Researcher: The surface this binder covers belongs to a putative bacterial transcriptional regulator, and takes in its N-terminal segment, a short strand and a neighbouring helical patch. The binder is a 63-residue minibinder.

Target sequence: MPIIVRLDVMLARRKVRSIELAQAIGISETNISLLKSGKVKAIRFSTLEAICRYLQCQPGDLLEYEPEEASSERPARSETVASG

Starting binder: SNNENADGYLLLDAGKGFIEEYRRQREIAREKIEEYRGKDEELARFYERLLKIIEKILEALDS

This is the structural model for those sequences.
Amino acid sequence: MPIIVRLDVMLARRKVRSIELAQAIGISETNISLLKSGKVKAIRFSTLEAICRYLQCQPGDLLEYEPEEASSERPARSETVASG
Amino acid sequence: SNNENADGYLLLDAGKGFIEEYRRQREIAREKIEEYRGKDEELARFYERLLKIIEKILEALDS
Repeated sequence: MPIIVRLDVMLARRKVRSIELAQAIGISETNISLLKSGKVKAIRFSTLEAICRYLQCQPGDLLEYEPEEASSERPARSETVASG
Repeated sequence: SNNENADGYLLLDAGKGFIEEYRRQREIAREKIEEYRGKDEELARFYERLLKIIEKILEALDS
């Protein structure tokens, strides 16, 4: 059961670049890139907290797993935005 | 010289073979809640939310 860190989605929603996040929370852009690509095997609680604080979101906004409340996704937003 | 800086992590490749690892993460999250309760309410709340996610993962793996 893979757990996905939806960092790309949250960065796009907040219009924040990876380098800006890396600088803001004090981790390397390489680590941010690995998180975005799903190549990280584990993520420290403190790193999750820093990301959530900077991007103004909750851990549930970043973490996706199959049995999560994904079925409560907001379909109304996706109907007109899916052009890019 | 303490290893307390490794103060918890979430495994991102979850499976039934990792149930004990998630139980360990649950305990760490519980300890963090108690550590920050009454001291840093934002951190305690963060760990409470994280605990809920870990518990949902464990429910999926245990059931």

How do they meet?

Modeller: The binder's stretch from Gly8 to Ala14 makes backbone hydrogen bonds to the target's Phe45, Ile43, Lys41, Ile3 and Met1. Both binder helices reach the target's Phe45, and the second continues across its Glu49, Pro59 and Leu63. All structures and binding effects here are computed, not measured, and may be mistaken.

Researcher: Mutations are always in the binder, and each variant is compared with the working design, the best so far. What does Leu10Glu + Leu11Trp + Ile53Tyr + Ala60Val do to the interaction?

Modeller: It is predicted to loosen it greatly, and no reliable complex emerges. The binder's Leu10 and Ile53 both rest against the target's Leu63. A charge and a bulky ring may suit that greasy spot poorly, but no single mutation can be blamed.

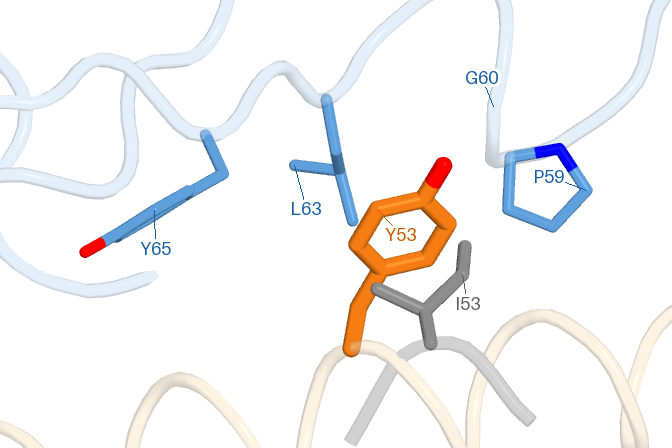
Ile53Tyr near the target's Pro59, Leu63 and Tyr65, with the old side chain gray, the new one orange and target residues blue. The close-ups each come from a single predicted structure, whose polar contacts are dashed; a bond that most other predictions lack is treated as absent in the text.

Researcher: After Gly8Leu + Leu10Ile + Asp13Gln + Gly15Asn, does the binder bind more or less avidly?

Modeller: Far less avidly, by prediction, with no trustworthy pose. The binder's Gly8 and Leu10 bond to the target's strand, while Asp13 and Gly15 lie near its Met1. Losing two flexible glycines might strain this stretch, though that is only an inference.

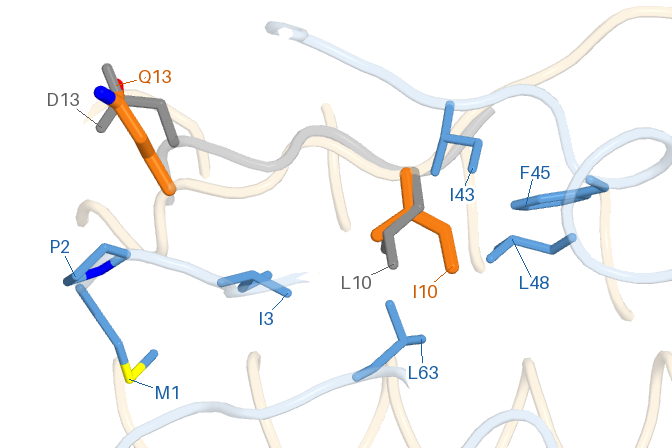
Leu10Ile and Asp13Gln, laid onto the earlier design's pose, with the target's Met1, Ile3, Ile43 and Leu63.

Researcher: How would you rate Gln25Ala?

Modeller: Most likely beneficial to predicted binding, so it enters the working design. This first-helix position only grazes the target's Phe45, before and after, and the binder's Tyr9 eases off the target's Ala42. The contacts don't explain the gain; alanine may simply favor the helix.

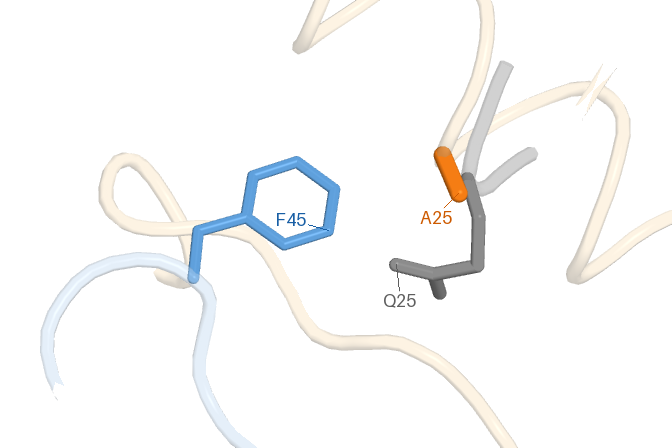
Gln25Ala beside the target's Phe45.

Researcher: Is Tyr47Ala a good or bad idea for binding?

Modeller: A bad one; predicted binding drops. From the binder's second helix, Tyr47 leans on the target's Phe45, whereas alanine keeps no lasting contact. The ring probably helps cover that hydrophobic side chain.

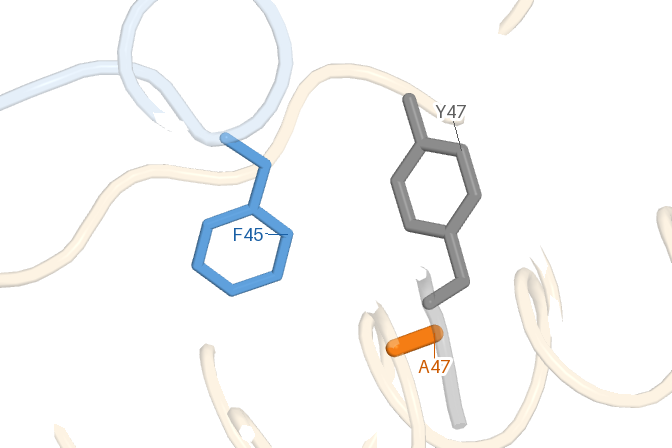
Tyr47Ala beside the target's Phe45.

Researcher: What consequence does Leu12Met + Asp13Leu + Phe46Tyr + Ile53Leu have?

Modeller: Computed binding becomes much weaker, and the binder finds no convincing placement. Its Leu12 normally nestles among the target's Ile3, Val5 and Val40, its Asp13 bonds to the target's Met1 backbone, and its Phe46 and Ile53 flank the target's Pro59. With all of these altered, the cause stays unresolved.

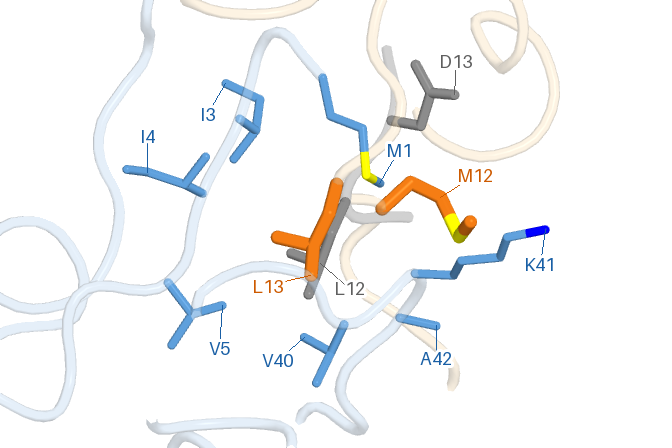
Leu12Met and Asp13Leu with the target's Met1, Ile3, Val5 and Val40.

Researcher: Were the binder to carry Gly8Leu alone, how would it fare?

Modeller: Likely far worse than the working design. Leucine keeps the backbone bond to the target's Phe45 and adds packing there, and the binder's Tyr9 and Leu10 gain contacts too. But the binder's Asp7 loses its hydrogen bonds and packing with the target's Ser46. The bulk may push this loop out of place.

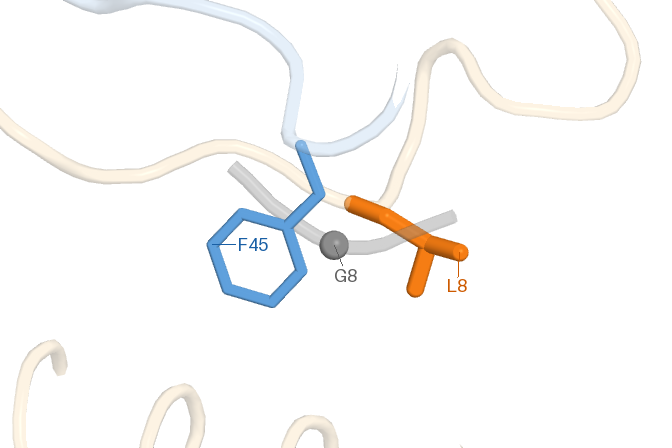
Gly8Leu beside the target's Phe45.

Researcher: Tell me what Leu11Phe does to the interaction.

Modeller: Nothing notable; the modelled interaction holds. On the binder's strand, Leu11 only skims the target, while phenylalanine settles on the target's Ala42 as the binder's Leu12 lets go of it. The binder's Asp7 and Tyr9 add hydrogen bonds to the target's Phe45 backbone and Arg44, for no net gain. The mutation is not kept.

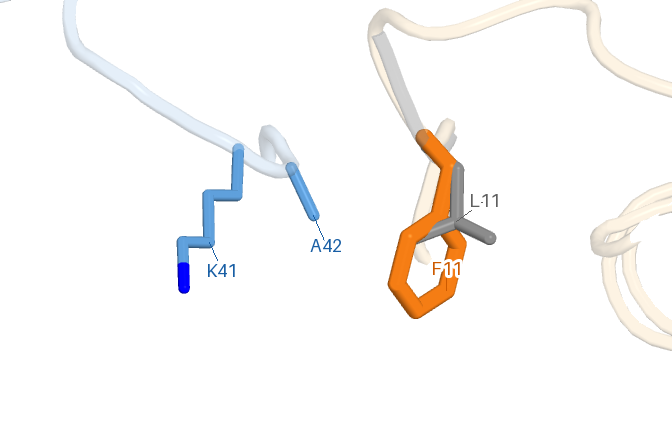
Leu11Phe with the target's Lys41 and Ala42.

Researcher: And after Leu11Ala, is binding more or less avid?

Modeller: Apparently neither; predicted binding looks unchanged, and leucine stays. Alanine brushes the target's Ile3, Lys41 and Ala42 just as lightly, though the binder's Tyr22 slips off that Ile3. Since large and small both pass, this side chain probably contributes little.

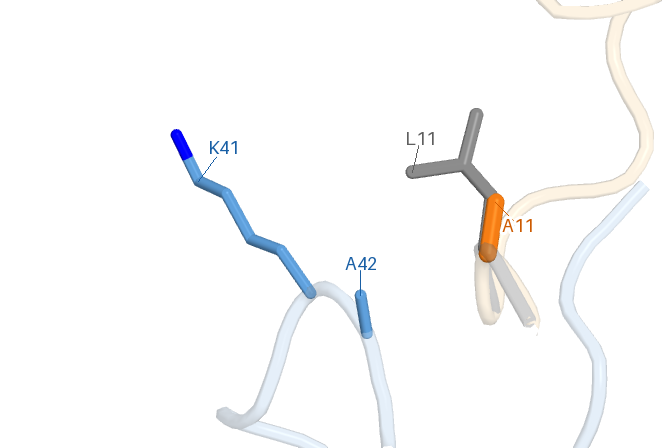
Leu11Ala with the target's Lys41 and Ala42.

Researcher: Rate Leu12Tyr as a modification.

Modeller: Most likely harmful to computed binding. The backbone bonds to the target's Ile3 and Lys41 survive, but the ring gives up packing on Ile3 and extends to the target's Gly38. The binder's Tyr9 regains the target's Ala42 without making up the loss. This hydrophobic pocket seems to fit leucine better than a long ring with a polar tip.

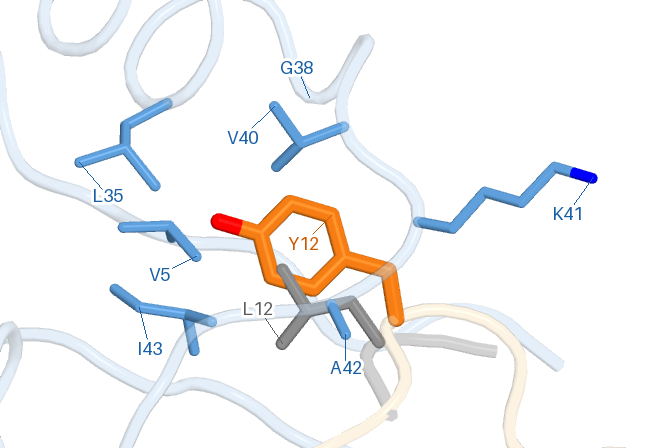
Leu12Tyr among the target's Val5, Gly38, Val40, Lys41 and Ile43.

Researcher: Leu10Lys + Ile28Ser + Phe46Met + Ile57Thr: good idea or bad?

Modeller: Bad; predicted binding falls steeply, leaving no dependable pose. In order, the original side chains touch the target's Leu63, Phe45, Pro59 and Ile3. Making most of them polar plausibly strips away hydrophobic cover, but their separate shares are unknown.

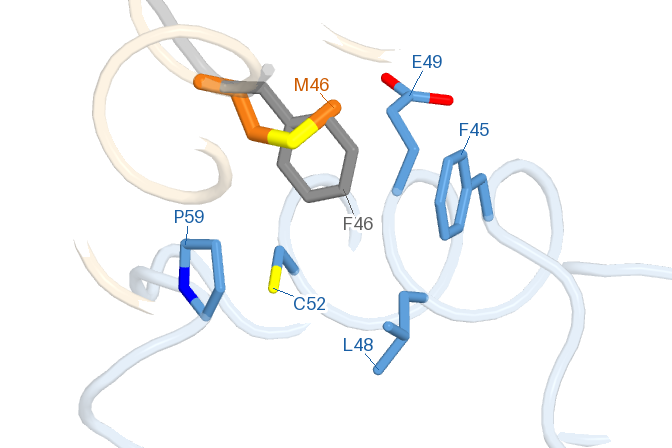
Phe46Met, laid onto the earlier design's pose, with the target's Leu48, Glu49, Cys52 and Pro59.

Researcher: What follows from Leu12Ser?

Modeller: Modelled binding becomes weaker. Serine retains the backbone pairing and adds hydrogen bonds to the backbone of the target's Val40 and Lys41, but all of leucine's packing disappears. Polar bonds apparently cannot pay for an empty hydrophobic pocket. Taken with tyrosine, this suggests that both filling and shape matter.

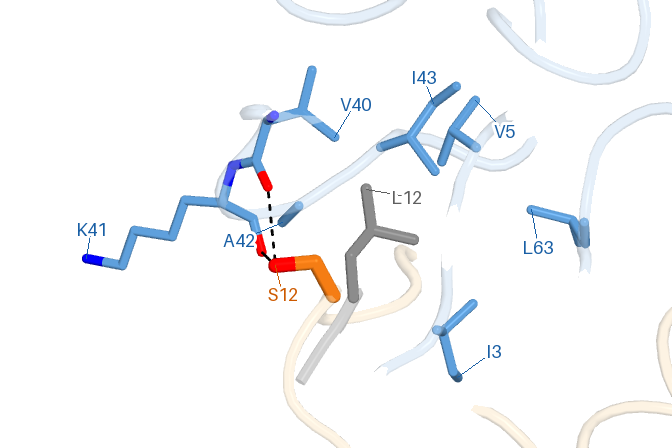
Leu12Ser among the target's Ile3, Val5, Val40, Lys41 and Ile43.

Researcher: How would a binder with Asn2Pro + Gly8Ser + Leu11Pro + Glu27Arg fare?

Modeller: Likely on par with the working design, which stays as it is. Binder positions 2 and 27 remain clear of the target, and Pro11 is as peripheral as leucine. Ser8 keeps the backbone bond and touches the target's Phe45, while the binder's Ile53 loses the target's Leu63. A small side chain seems tolerable at position 8, at least in this company.

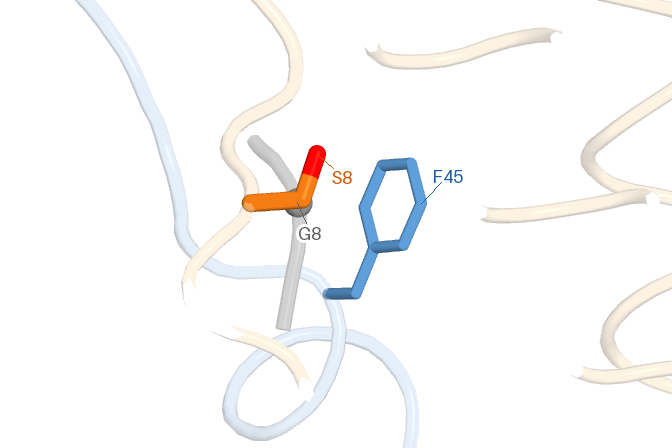
Gly8Ser beside the target's Phe45.

Researcher: What does Gly8Ile do to the interaction?

Modeller: It loosens it sharply in the prediction. Isoleucine keeps the backbone bond and presses on the target's Phe45, and the binder's Tyr9 gains contacts along the target's strand. Yet the binder's Asp7 again loses hold of the target's Ser46. That loss is shared with leucine but not serine, which suggests that bulk here dislodges the neighbour.

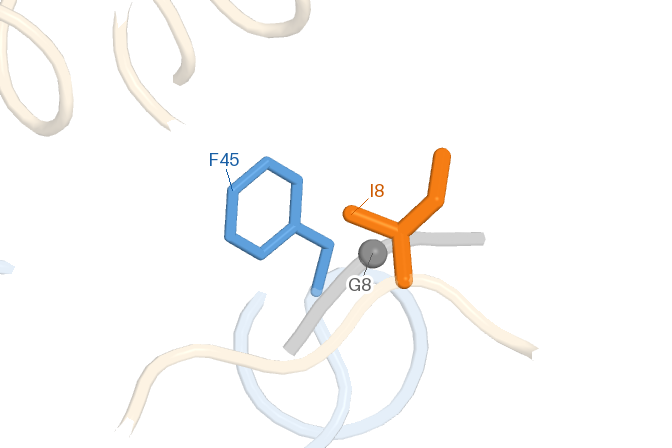
Gly8Ile beside the target's Phe45.

Researcher: With Phe46Tyr alone, is binding more or less avid?

Modeller: Apparently neither; computed binding is about the same, so phenylalanine remains. Tyrosine still lies against the target's Leu48, Glu49 and Pro59. It gives up the target's Cys52 but hydrogen-bonds to the backbone of its Phe45 and Glu49, perhaps an even trade. So this mutation alone doesn't account for the earlier result with Leu12Met + Asp13Leu + Phe46Tyr + Ile53Leu.

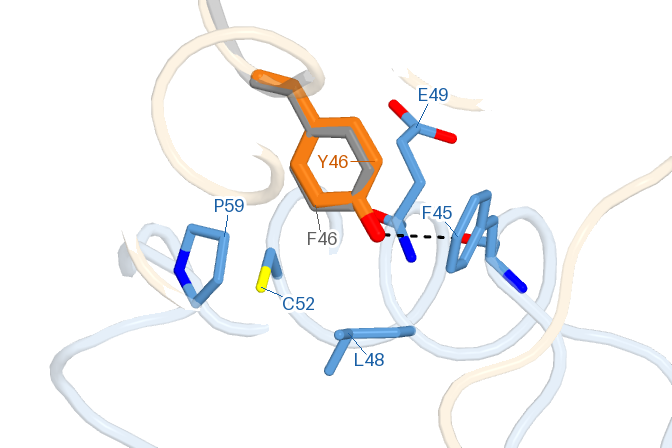
Phe46Tyr with the target's Phe45, Leu48, Glu49, Cys52 and Pro59.

Researcher: Your rating for Gly8Ala + Tyr9Glu + Asp13Asn + Ala60Asp?

Modeller: Most likely harmful to predicted binding. The binder's Ala8 gains contact with the target's Phe45, Glu9 with its Ala42 and Arg44, and Asp60 hydrogen-bonds to its Tyr65. However, the binder's Asn13 lacks aspartate's bond to the target's Met1, and Asp7 no longer sits snugly on the target's Ser46. Those losses may outweigh the gains, but no mutation is isolated.

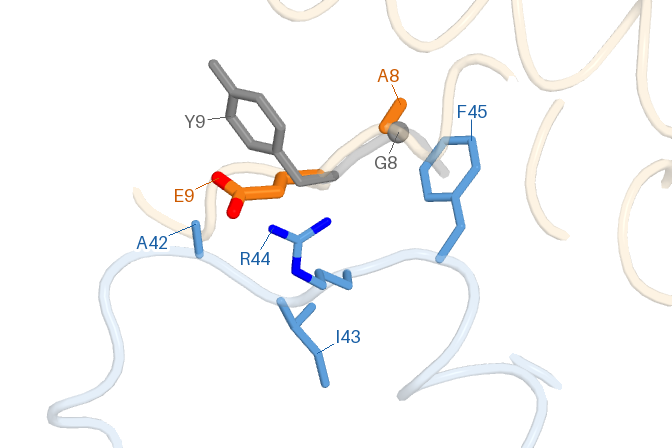
Tyr9Glu and Gly8Ala along the target's Ala42, Ile43, Arg44 and Phe45.

Researcher: Is Leu10Trp a good or bad idea?

Modeller: Bad; predicted affinity drops a long way. Tryptophan preserves the backbone bond to the target's Ile43 and spreads over its Ile43, Phe45 and Leu63, but the binder's Ile53 loses that Leu63. This loss also appears in a variant that holds steady, so it can't be the whole explanation. The large ring may crowd the interface.

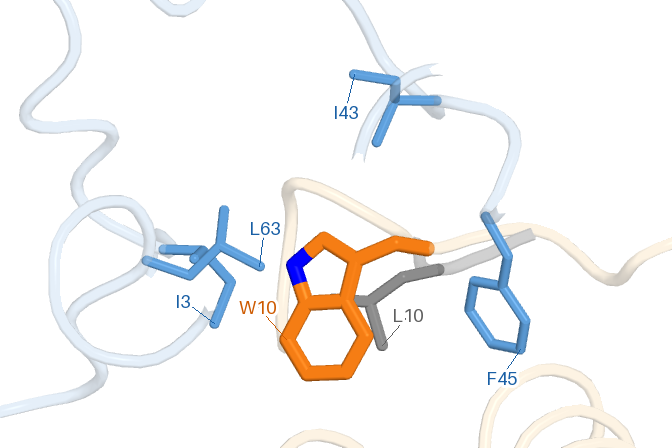
Leu10Trp with the target's Ile3, Ile43, Phe45 and Leu63.

Researcher: What is the consequence of Leu11Asp + Leu12Ile + Ala25Gly + Phe46His?

Modeller: Expected binding becomes much weaker, with no credible complex to inspect. Isoleucine changes the shape offered to the pocket by the target's Val5, histidine brings polarity to the patch by its Leu48, and glycine may destabilize the binder's first helix. Any of these, or the new charge, could contribute.

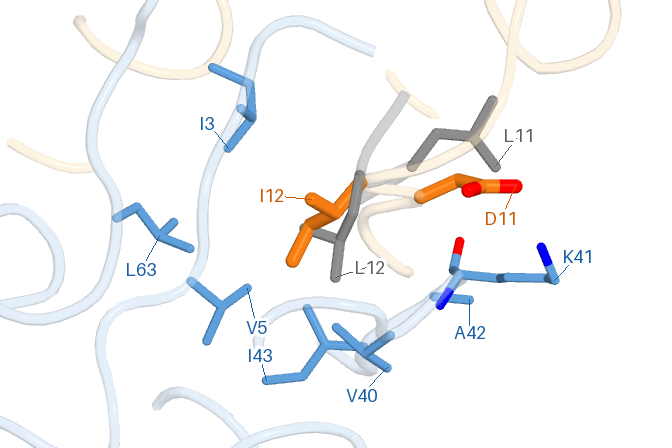
Leu12Ile and Leu11Asp with the target's Ile3, Val5, Val40, Lys41 and Ala42.

Researcher: Were it to carry Ala14Asp + Ala25Gly + Glu42Val + Phe46Arg, how would it compare?

Modeller: Likely far worse, and the pose is too uncertain to read. The binder's Glu42 has no regular contact to lose, but charges now replace its Ala14, by the target's Met1, and its Phe46, on the target's Leu48 and Pro59. Burying a charge could be costly, as could the helix glycine.

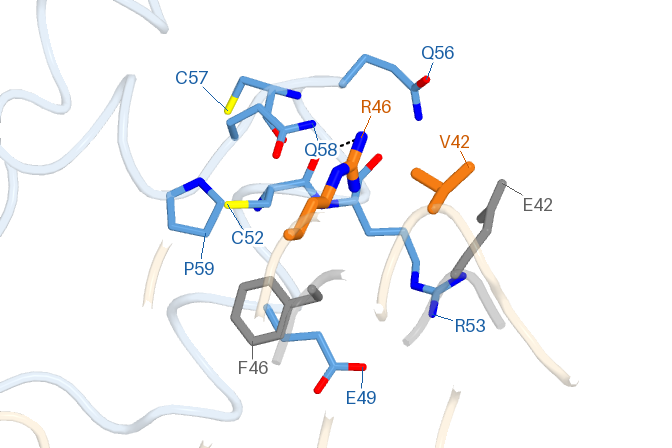
Phe46Arg and Glu42Val near the target's Glu49, Cys52, Arg53 and Pro59.

Researcher: Say what Asn5Leu + Ala14Pro + Gly17Glu + Lys52Arg does to the interaction.

Modeller: It is predicted to tighten it, and the whole set joins the working design. Proline has no amide hydrogen to donate, and position 14 trades its backbone bond to the target's Met1 for packing on its Pro2, Ile3 and Tyr65. The binder's Leu10 shifts from the target's Leu63 to its Ile3, which the binder's Tyr22 leaves, and the binder's Tyr47 gains a hydrogen bond to the target's Glu49. Only proline among the new residues steadily touches the target, making it a plausible contributor, but the credit belongs to the set.

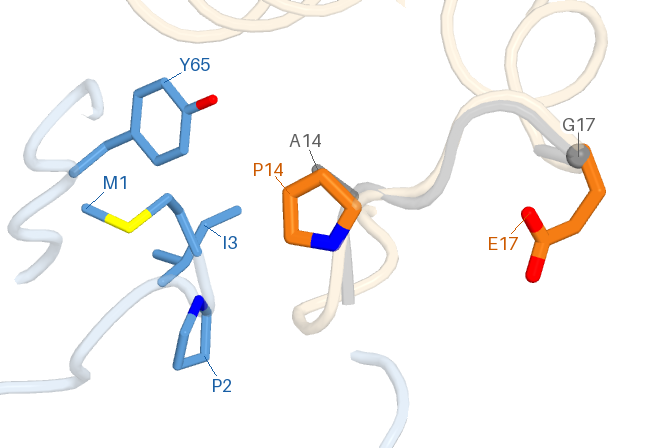
Ala14Pro and Gly17Glu, with the old binder laid onto the new pose, near the target's Met1, Pro2, Ile3 and Tyr65.

Researcher: Which design is best overall?

Modeller: That one, carrying Asn5Leu + Ala14Pro + Gly17Glu + Gln25Ala + Lys52Arg. Its interface is confidently modelled, and its predicted binding is far better than the starting binder's.

Final binder: SNNELADGYLLLDPGKEFIEEYRRAREIAREKIEEYRGKDEELARFYERLLRIIEKILEALDS

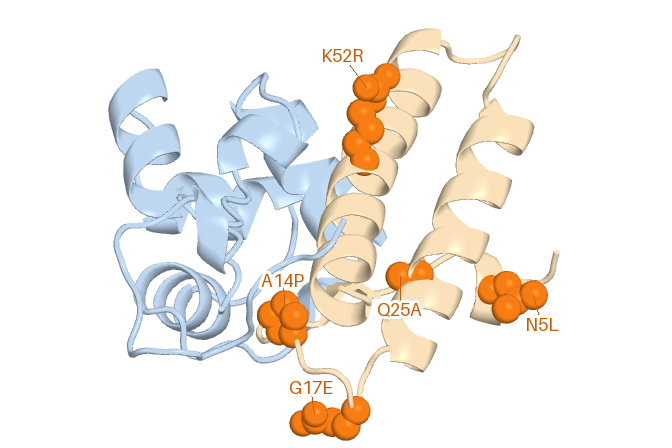
The whole final complex, with the target pale blue, the binder pale orange and side chains that differ from the start as orange spheres.

Researcher: What does this target want from a binder?

Modeller: The predictions favor backbone pairing with the target's Ile3, Lys41, Ile43 and Phe45, backed by well-fitted hydrophobic side chains. In the binder, that means leucine at 12 for the pocket, leucine at 10, and glycine or possibly serine at 8, leaving Asp7 on the target's Ser46.

They also favor keeping the binder's Tyr47 on the target's Phe45, and phenylalanine or tyrosine at binder position 46. The binder's Ile28, Leu50 and Ile54 surround that Phe45 too, and its Ile53 and Ile57 cover the target's Pro59, Leu63 and Tyr65, though none is varied alone. Alanine at binder position 25 is favored, as is proline at 14 within its set, while position 11 is permissive.

Predicted binding suffers from bulky hydrophobic residues at binder position 8, tryptophan at 10, tyrosine or serine at 12, and alanine at 47. Sets that put charged or polar residues on the hydrophobic face also fare poorly, and extra contacts are no guarantee of a better prediction.